The target was a phage tail protein from Archaeoglobales, possibly a single domain of it.

Target sequence: MTFLYKVKDIKVFVDGVEVTGLKEVAITPKGDQDAVKPIKDWTGKTVGYSIKDDTDAEGHITVLASSPSVPHLLNLASSKKPVQVVIVAENKDAVNFSKITADDCIFSYPESKPESEEYSLEFKFIGTNFQIEA

Starting binder sequence: SEEEEEERRERLREEFLNLLEALAEFAGKDPEEYEDIAEELFEEYGDPGEFAEAIIALYEAISQ

Every structure and effect described here was computed, and none was measured.

## Trial 1

Note on P48F with Y59H: predicted binding went down. Both positions lay in the binder's third helix. F48 rested against target Y119, as proline had. Y59 had packed against target L74, N75 and S78 and hydrogen-bonded to the last two, whereas histidine kept only the L74 packing and the N75 bond. Binder E60 also lost its hydrogen bond to target Y109. The smaller ring probably covered this patch less well, and the starting design remained the parent.

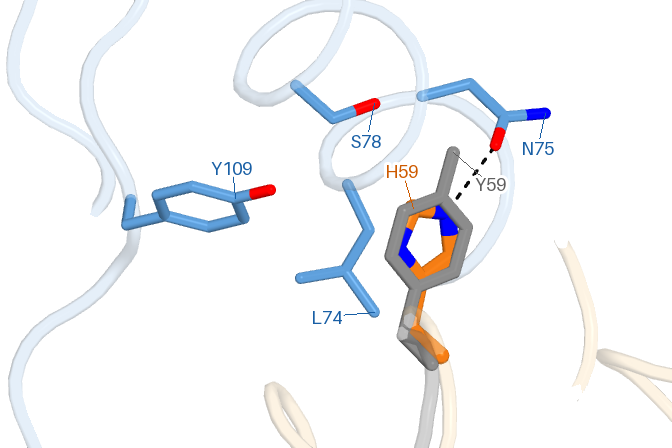
Y59H is shown beside target L74, N75, S78 and Y109, with the old side chain gray, the new one orange and target residues blue. In every panel, a dashed line is a polar contact in that particular model; the text goes by what most predictions agree on, which may be fewer bonds.

## Trial 2

P48W with I55F greatly weakened predicted binding. In the parent, P48 met target Y119, and I55, further along helix 3, lay against target L74 and L121. The variant could not be placed reliably on the target, so its contacts were unknown. Either large ring may have crowded the interface.

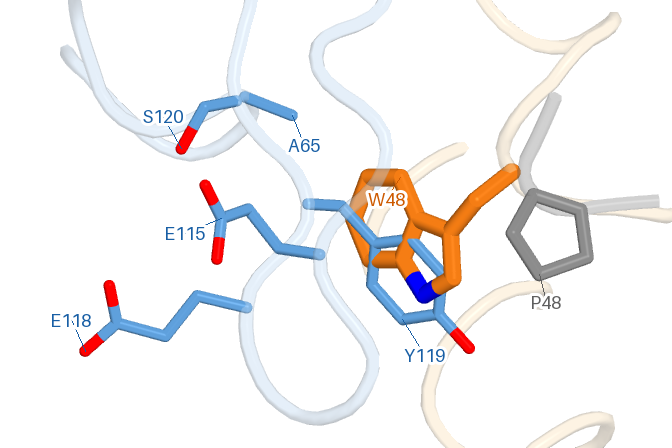
P48W, laid onto the parent's pose, is shown with target A65, E115, E118, Y119 and S120.

## Trial 3

Binding after R8V, R11E, A52V and Y59F was predicted to be reduced. The two helix 1 arginines had only grazed the target, and their replacements made no lasting contact. A52 had packed against target E111 and S112, with a backbone hydrogen bond to S112. Valine instead met P110, S112 and L121 and bonded to Y119, while binder F51 lost target A65, suggesting that helix 3 had shifted. F59 kept its packing and added target Y109, but lacked the hydroxyl that had bonded to N75 and S78. The parent was kept.

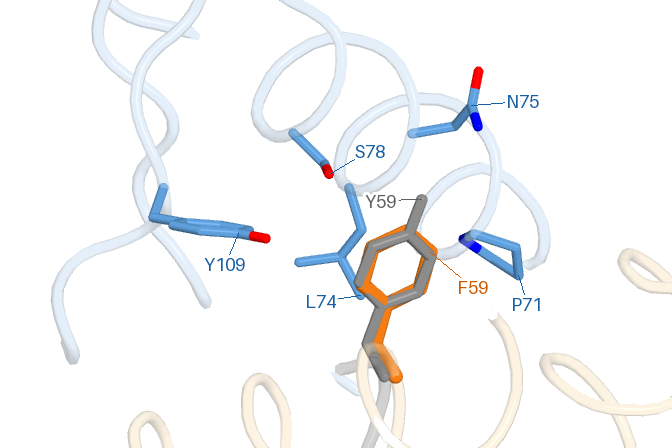
Y59F is shown with target P71, L74, N75, S78 and Y109.

## Trial 4

Note on R8I, L12M, F51H and Y59L: predicted binding fell steeply. No dependable complex emerged. Apart from the peripheral R8, each replaced residue had provided packing: L12 on target Y119, F51 on A65, and Y59 on L74, N75 and S78. Exchanging two large aromatic rings at once plausibly removed too much of it.

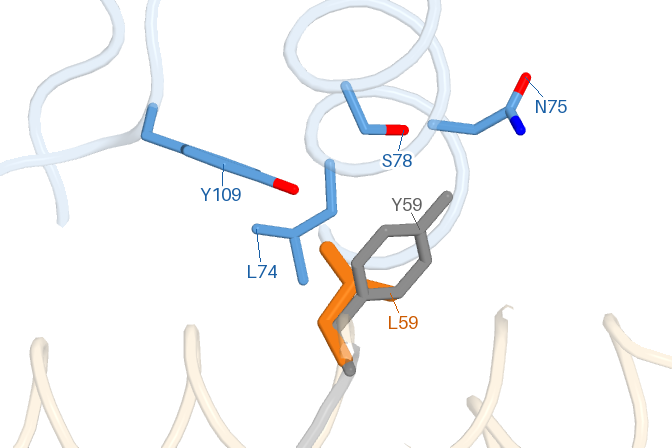
Y59L, laid onto the parent's pose, is shown with target L74, N75, S78 and Y109.

## Trial 5

P48T, G49S, F51T and I56F together sharply weakened modelled binding. All lay in helix 3, where P48 had met target Y119, G49 had brushed S112, F51 had covered A65, and I56 had rested on Y109 and P110. The variant's position on the target was uncertain. Threonine offers much less nonpolar surface than phenylalanine and is a poor helix former, which may have contributed.

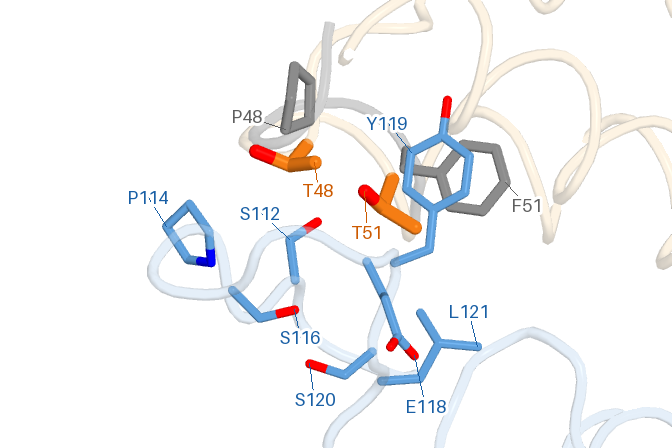
P48T and F51T are shown with target S112, P114, S116, E118, Y119, S120 and L121.

## Trial 6

Binding after R11I and L19Y was predicted to be much reduced. In helix 1, R11 had scarcely reached target E117, while L19 had packed against V70. With no trustworthy arrangement to inspect, the cause stayed open, although a rigid tyrosine ring might not have fitted the space that held leucine.

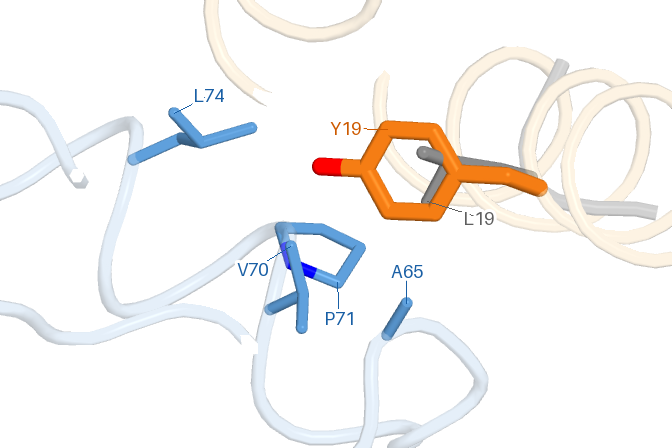
L19Y is shown with target A65, V70, P71 and L74.

## Trial 7

Note on A22F, F26W, I56M and E60P: predicted binding dropped a long way. Again the binder had no clear placement. A22 and F26 had both faced target P71, with F26 also covering H72 and N75, so enlarging both may have caused crowding. I56 had packed on target Y109 and P110, and E60 had hydrogen-bonded to Y109. Proline could not supply that side-chain bond and, lacking a backbone NH, may have disrupted helix 3.

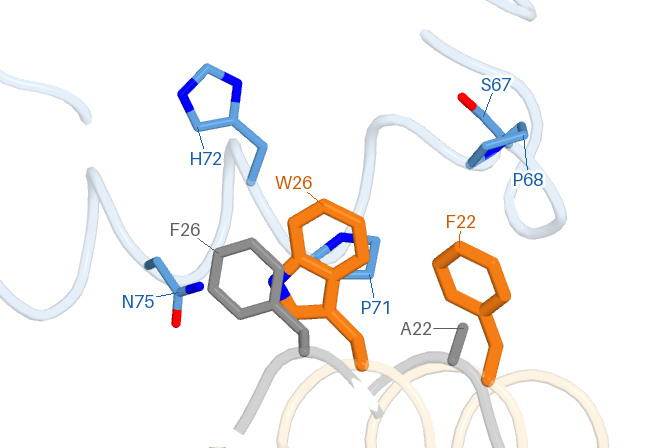
F26W and A22F are shown with target S67, P68, P71, H72 and N75.

## Trial 8

L23W, F51V, A52N and I56G severely weakened predicted binding. The original residues had all packed against the target: L23 on P71, F51 on A65, A52 on E111 and S112, and I56 on Y109 and P110. No convincing complex formed, and no single mutation could be blamed. Glycine, for one, removed a whole side chain and tends to loosen helices.

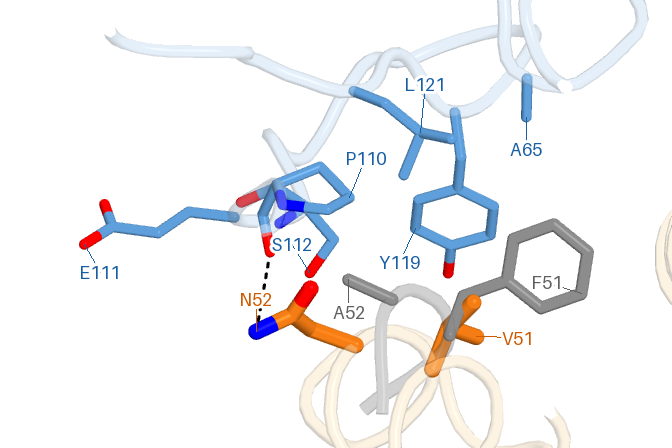
A52N and F51V are shown with target A65, P110, E111, S112, Y119 and L121.

## Trial 9

Binding after L23G and I55M was greatly reduced in the prediction, which left the binder's placement unresolved. Glycine had nothing to replace leucine's contact with target P71, and flexible methionine may have fitted target L74 and L121 less snugly than isoleucine. The starting design was still the parent.

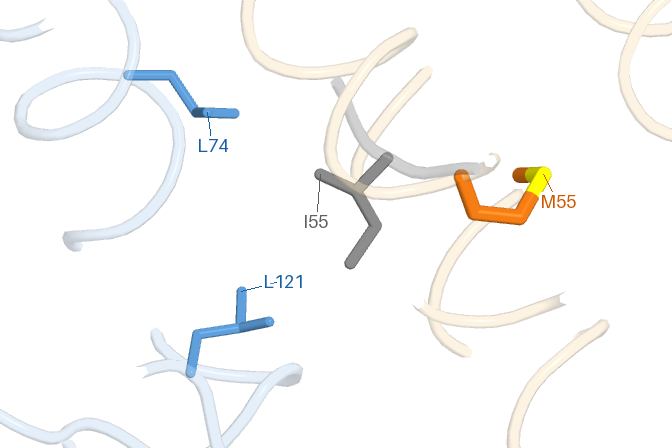
I55M, laid onto the parent's pose, is shown with target L74 and L121.

## Trial 10

Note on L12F with L19K: predicted binding declined. F12 packed against target Y119, as leucine had. K19 retained the contact with target V70, added packing on S66, and hydrogen-bonded to the backbone of A65, S66 and S67. However, binder I55 lost target L121, and Y59 lost its bond to S78. The new bonds may not have repaid those losses and the cost of partly burying a charge. Neither mutation was kept.

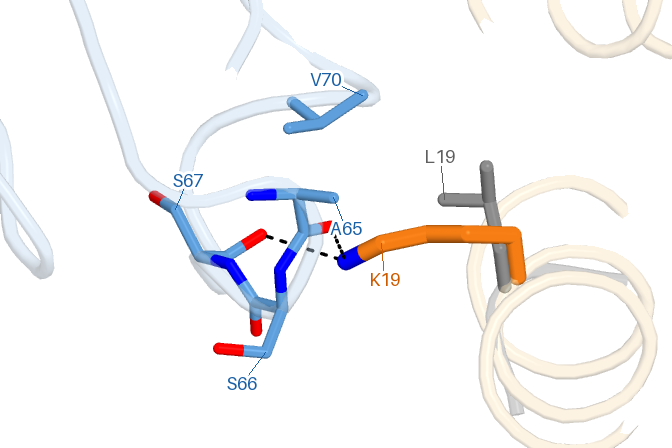
L19K is shown with target A65, S66, S67 and V70.

## Trial 11

A22S with F26Y improved predicted binding. Both helix 1 substitutions added a hydroxyl. S22 only brushed target P71, like alanine before it, and Y26 covered the same P71, H72 and N75 as phenylalanine. These unchanged contacts did not explain the gain. The variant became the parent.

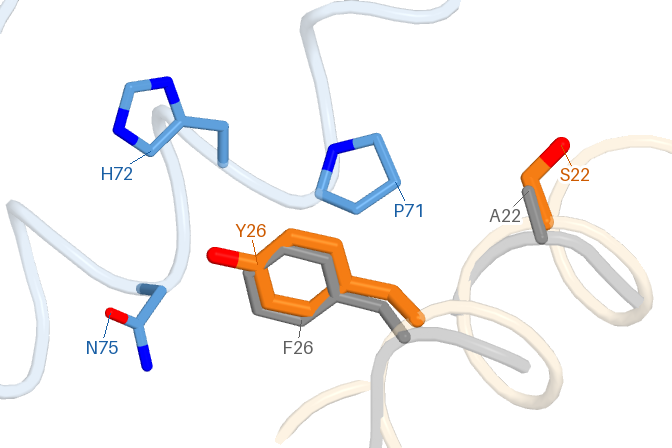
F26Y and A22S are shown with target P71, H72 and N75.

## Trial 12

Binding after L19Q and E50T was predicted to be essentially unchanged. Glutamine preserved the packing on target V70 and added hydrogen bonds to the backbone of A65 and S67, without bringing a charge. Position 50 stayed marginal, near target S112. Meanwhile, binder R11 lost a salt bridge to target E117, and F51 lost its packing on Y119. Gains and losses may have cancelled, and the parent stood.

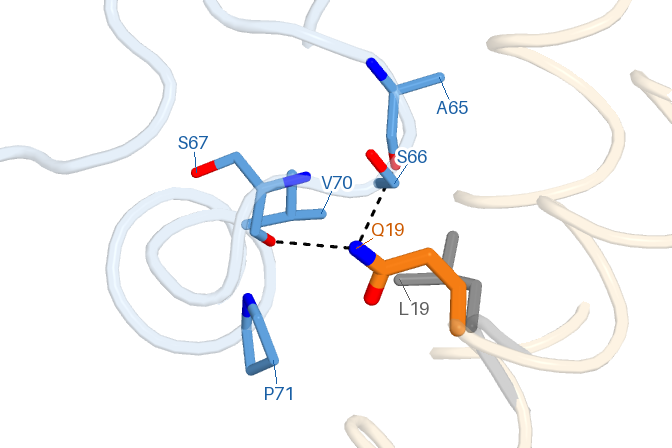
L19Q is shown with target A65, S66, S67, V70 and P71.

## Trial 13

Note on E15Q, N18I, S22L and G49E: predicted binding went up. Three helix 1 positions that had made little or no contact now engaged the target. Q15 packed on S66 and Y119 and bonded to the Y119 backbone, I18 met S66, and L22 lay against P68 and P71. In helix 3, E49 made a backbone hydrogen bond to target S112.

Binder L19 also gained target A65 and S66, R11 traded its salt bridge for a bond to the target's E117 backbone, and Y59 lost its packing on N75. Broader coverage by helix 1 was a plausible reason for the gain, though no mutation was tested alone. All four were carried forward.

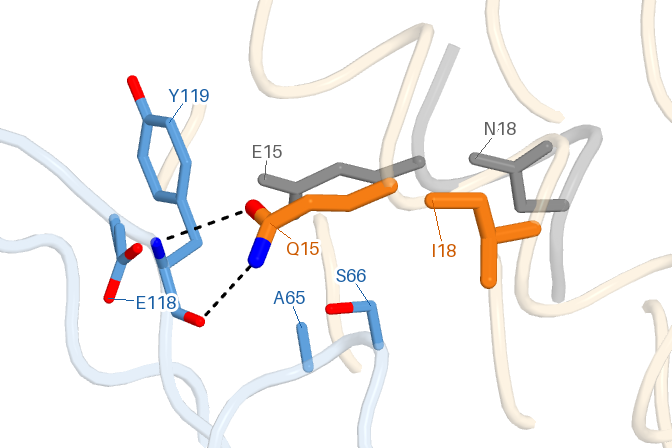
E15Q and N18I are shown with target A65, S66, E118 and Y119.

## Trial 14

L19Q with L23I strengthened modelled binding. Q19 gave up leucine's packing on target A65 and S66, kept V70, and bonded to the backbone of A65 and S67. Its amide suited a loop with accessible backbone groups. I23 kept target P71 and also reached the nonpolar L74.

In helix 3, A52, I55 and Y59 gained packing on target P110, L74 and N75, respectively. Binder R11 and Q15 lost their bonds to the target backbone, and F51 lost target Y119. L19Q had brought no net gain in trial 12, so the benefit may have depended on I23 or on the changed surroundings. This variant became the parent.

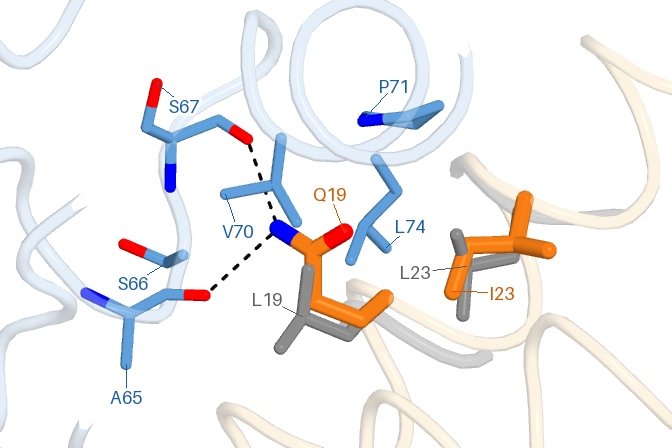
L19Q and L23I are shown with target A65, S66, S67, V70, P71 and L74.

## Trial 15

Binding after R11K, E44K, A52P and Y59F was about the same in the prediction. Neither lysine, in helix 1 or helix 2, held a contact with the target. P52 kept alanine's packing and added target L121, but the backbone bonds from binder positions 51 and 52 to target S112 disappeared. F59 packed on target L74, N75 and S78 without hydrogen bonds, while binder Y26 gained one to N75. The hydroxyl at position 59 thus appeared dispensable in this setting. The parent was retained.

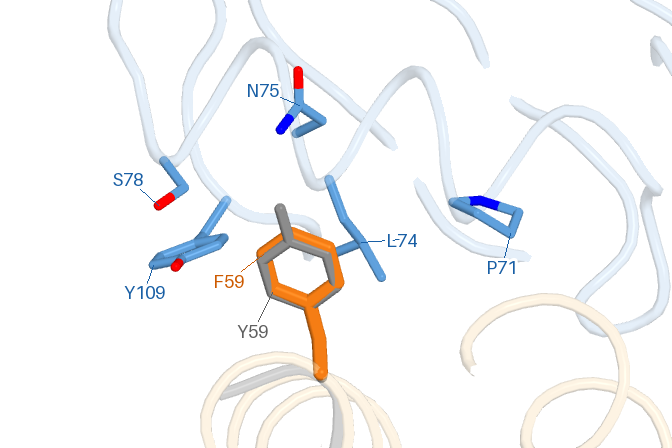
Y59F is shown with target P71, L74, N75, S78 and Y109.

## Trial 16

Note on Q15V, I18T, E50N and I56W: predicted binding stayed roughly put. V15 added target S66 to its A65 contact, T18 largely withdrew from S66, and position 50 remained peripheral. W56 kept target Y109 and P110 and spread onto L74, A77 and S78. Binder P48 and F51 also gained packing, but Y59 and E60 lost their hydrogen bonds to target S78 and Y109. Extra packing apparently only offset the losses, and the parent was unchanged.

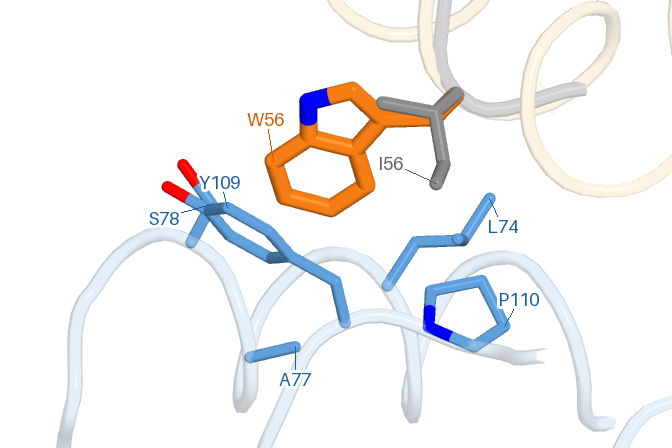
I56W is shown with target L74, A77, S78, Y109 and P110.

## Trial 17

I56L with Y59Q drastically weakened predicted binding. L56 held target Y109 but lost P110. Q59 kept only L74, losing tyrosine's packing on N75 and its bonds to N75 and S78. Binder I23 also lost target P71, and E60 its bond to Y109. As with histidine and leucine earlier, the absence of a six-membered ring at position 59 may have left this patch poorly covered. The variant was discarded.

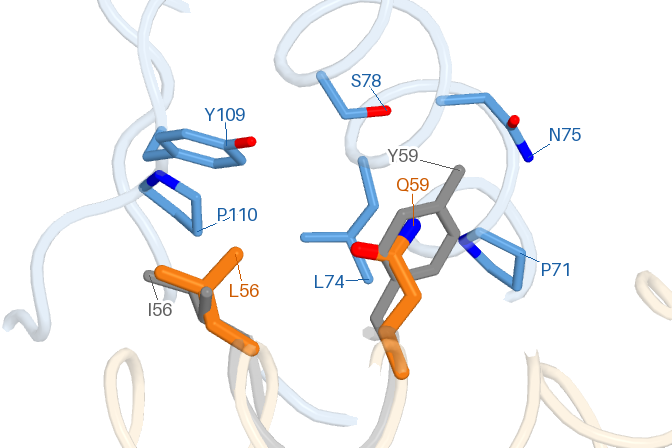
Y59Q and I56L are shown with target P71, L74, N75, S78, Y109 and P110.

## The resulting design

The best design came from trial 14 and differed from the start by E15Q, N18I, L19Q, A22L, L23I, F26Y and G49E. It was predicted to bind far better than the start, with a confidently modelled interface.

Final binder sequence: SEEEEEERRERLREQFLIQLELIAEYAGKDPEEYEDIAEELFEEYGDPEEFAEAIIALYEAISQ

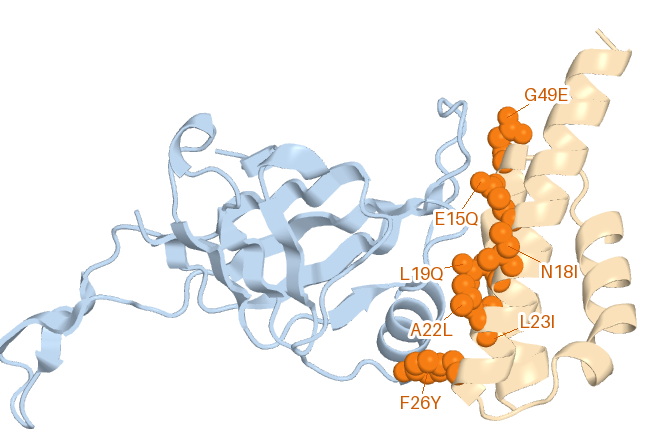
The whole final complex is shown with the target pale blue, the binder pale orange and the side chains that differ from the start as orange spheres.

## What the target wants from a binder

The predictions favored a broad interface built from binder helices 1 and 3. In helix 1, they favored aliphatic side chains at 18, 22 and 23 against target S66, P71 and L74, and tyrosine at 26 over P71, H72 and N75. Neutral glutamines suited 15 and 19, the latter bonding to the target's A65–S67 loop backbone. L12 covered target Y119, with R8 hydrogen-bonding to it.

In helix 3, the favored arrangement kept P48 on target Y119, F51 on A65, I55 on L74, and I56 on Y109 and P110. E49, F51 and a compact residue at 52 made backbone hydrogen bonds to target S112. Position 59 did best with tyrosine, or in one setting phenylalanine, against target L74 and N75, beside the bond from binder E60 to target Y109.

The predictions disfavored variants with smaller residues at 51 or 59, glycine at 23 or 56, tyrosine or lysine at 19, proline at 60, or replacements for P48 or I55. Every trial combined mutations, so these preferences were inferences about combinations rather than isolated effects.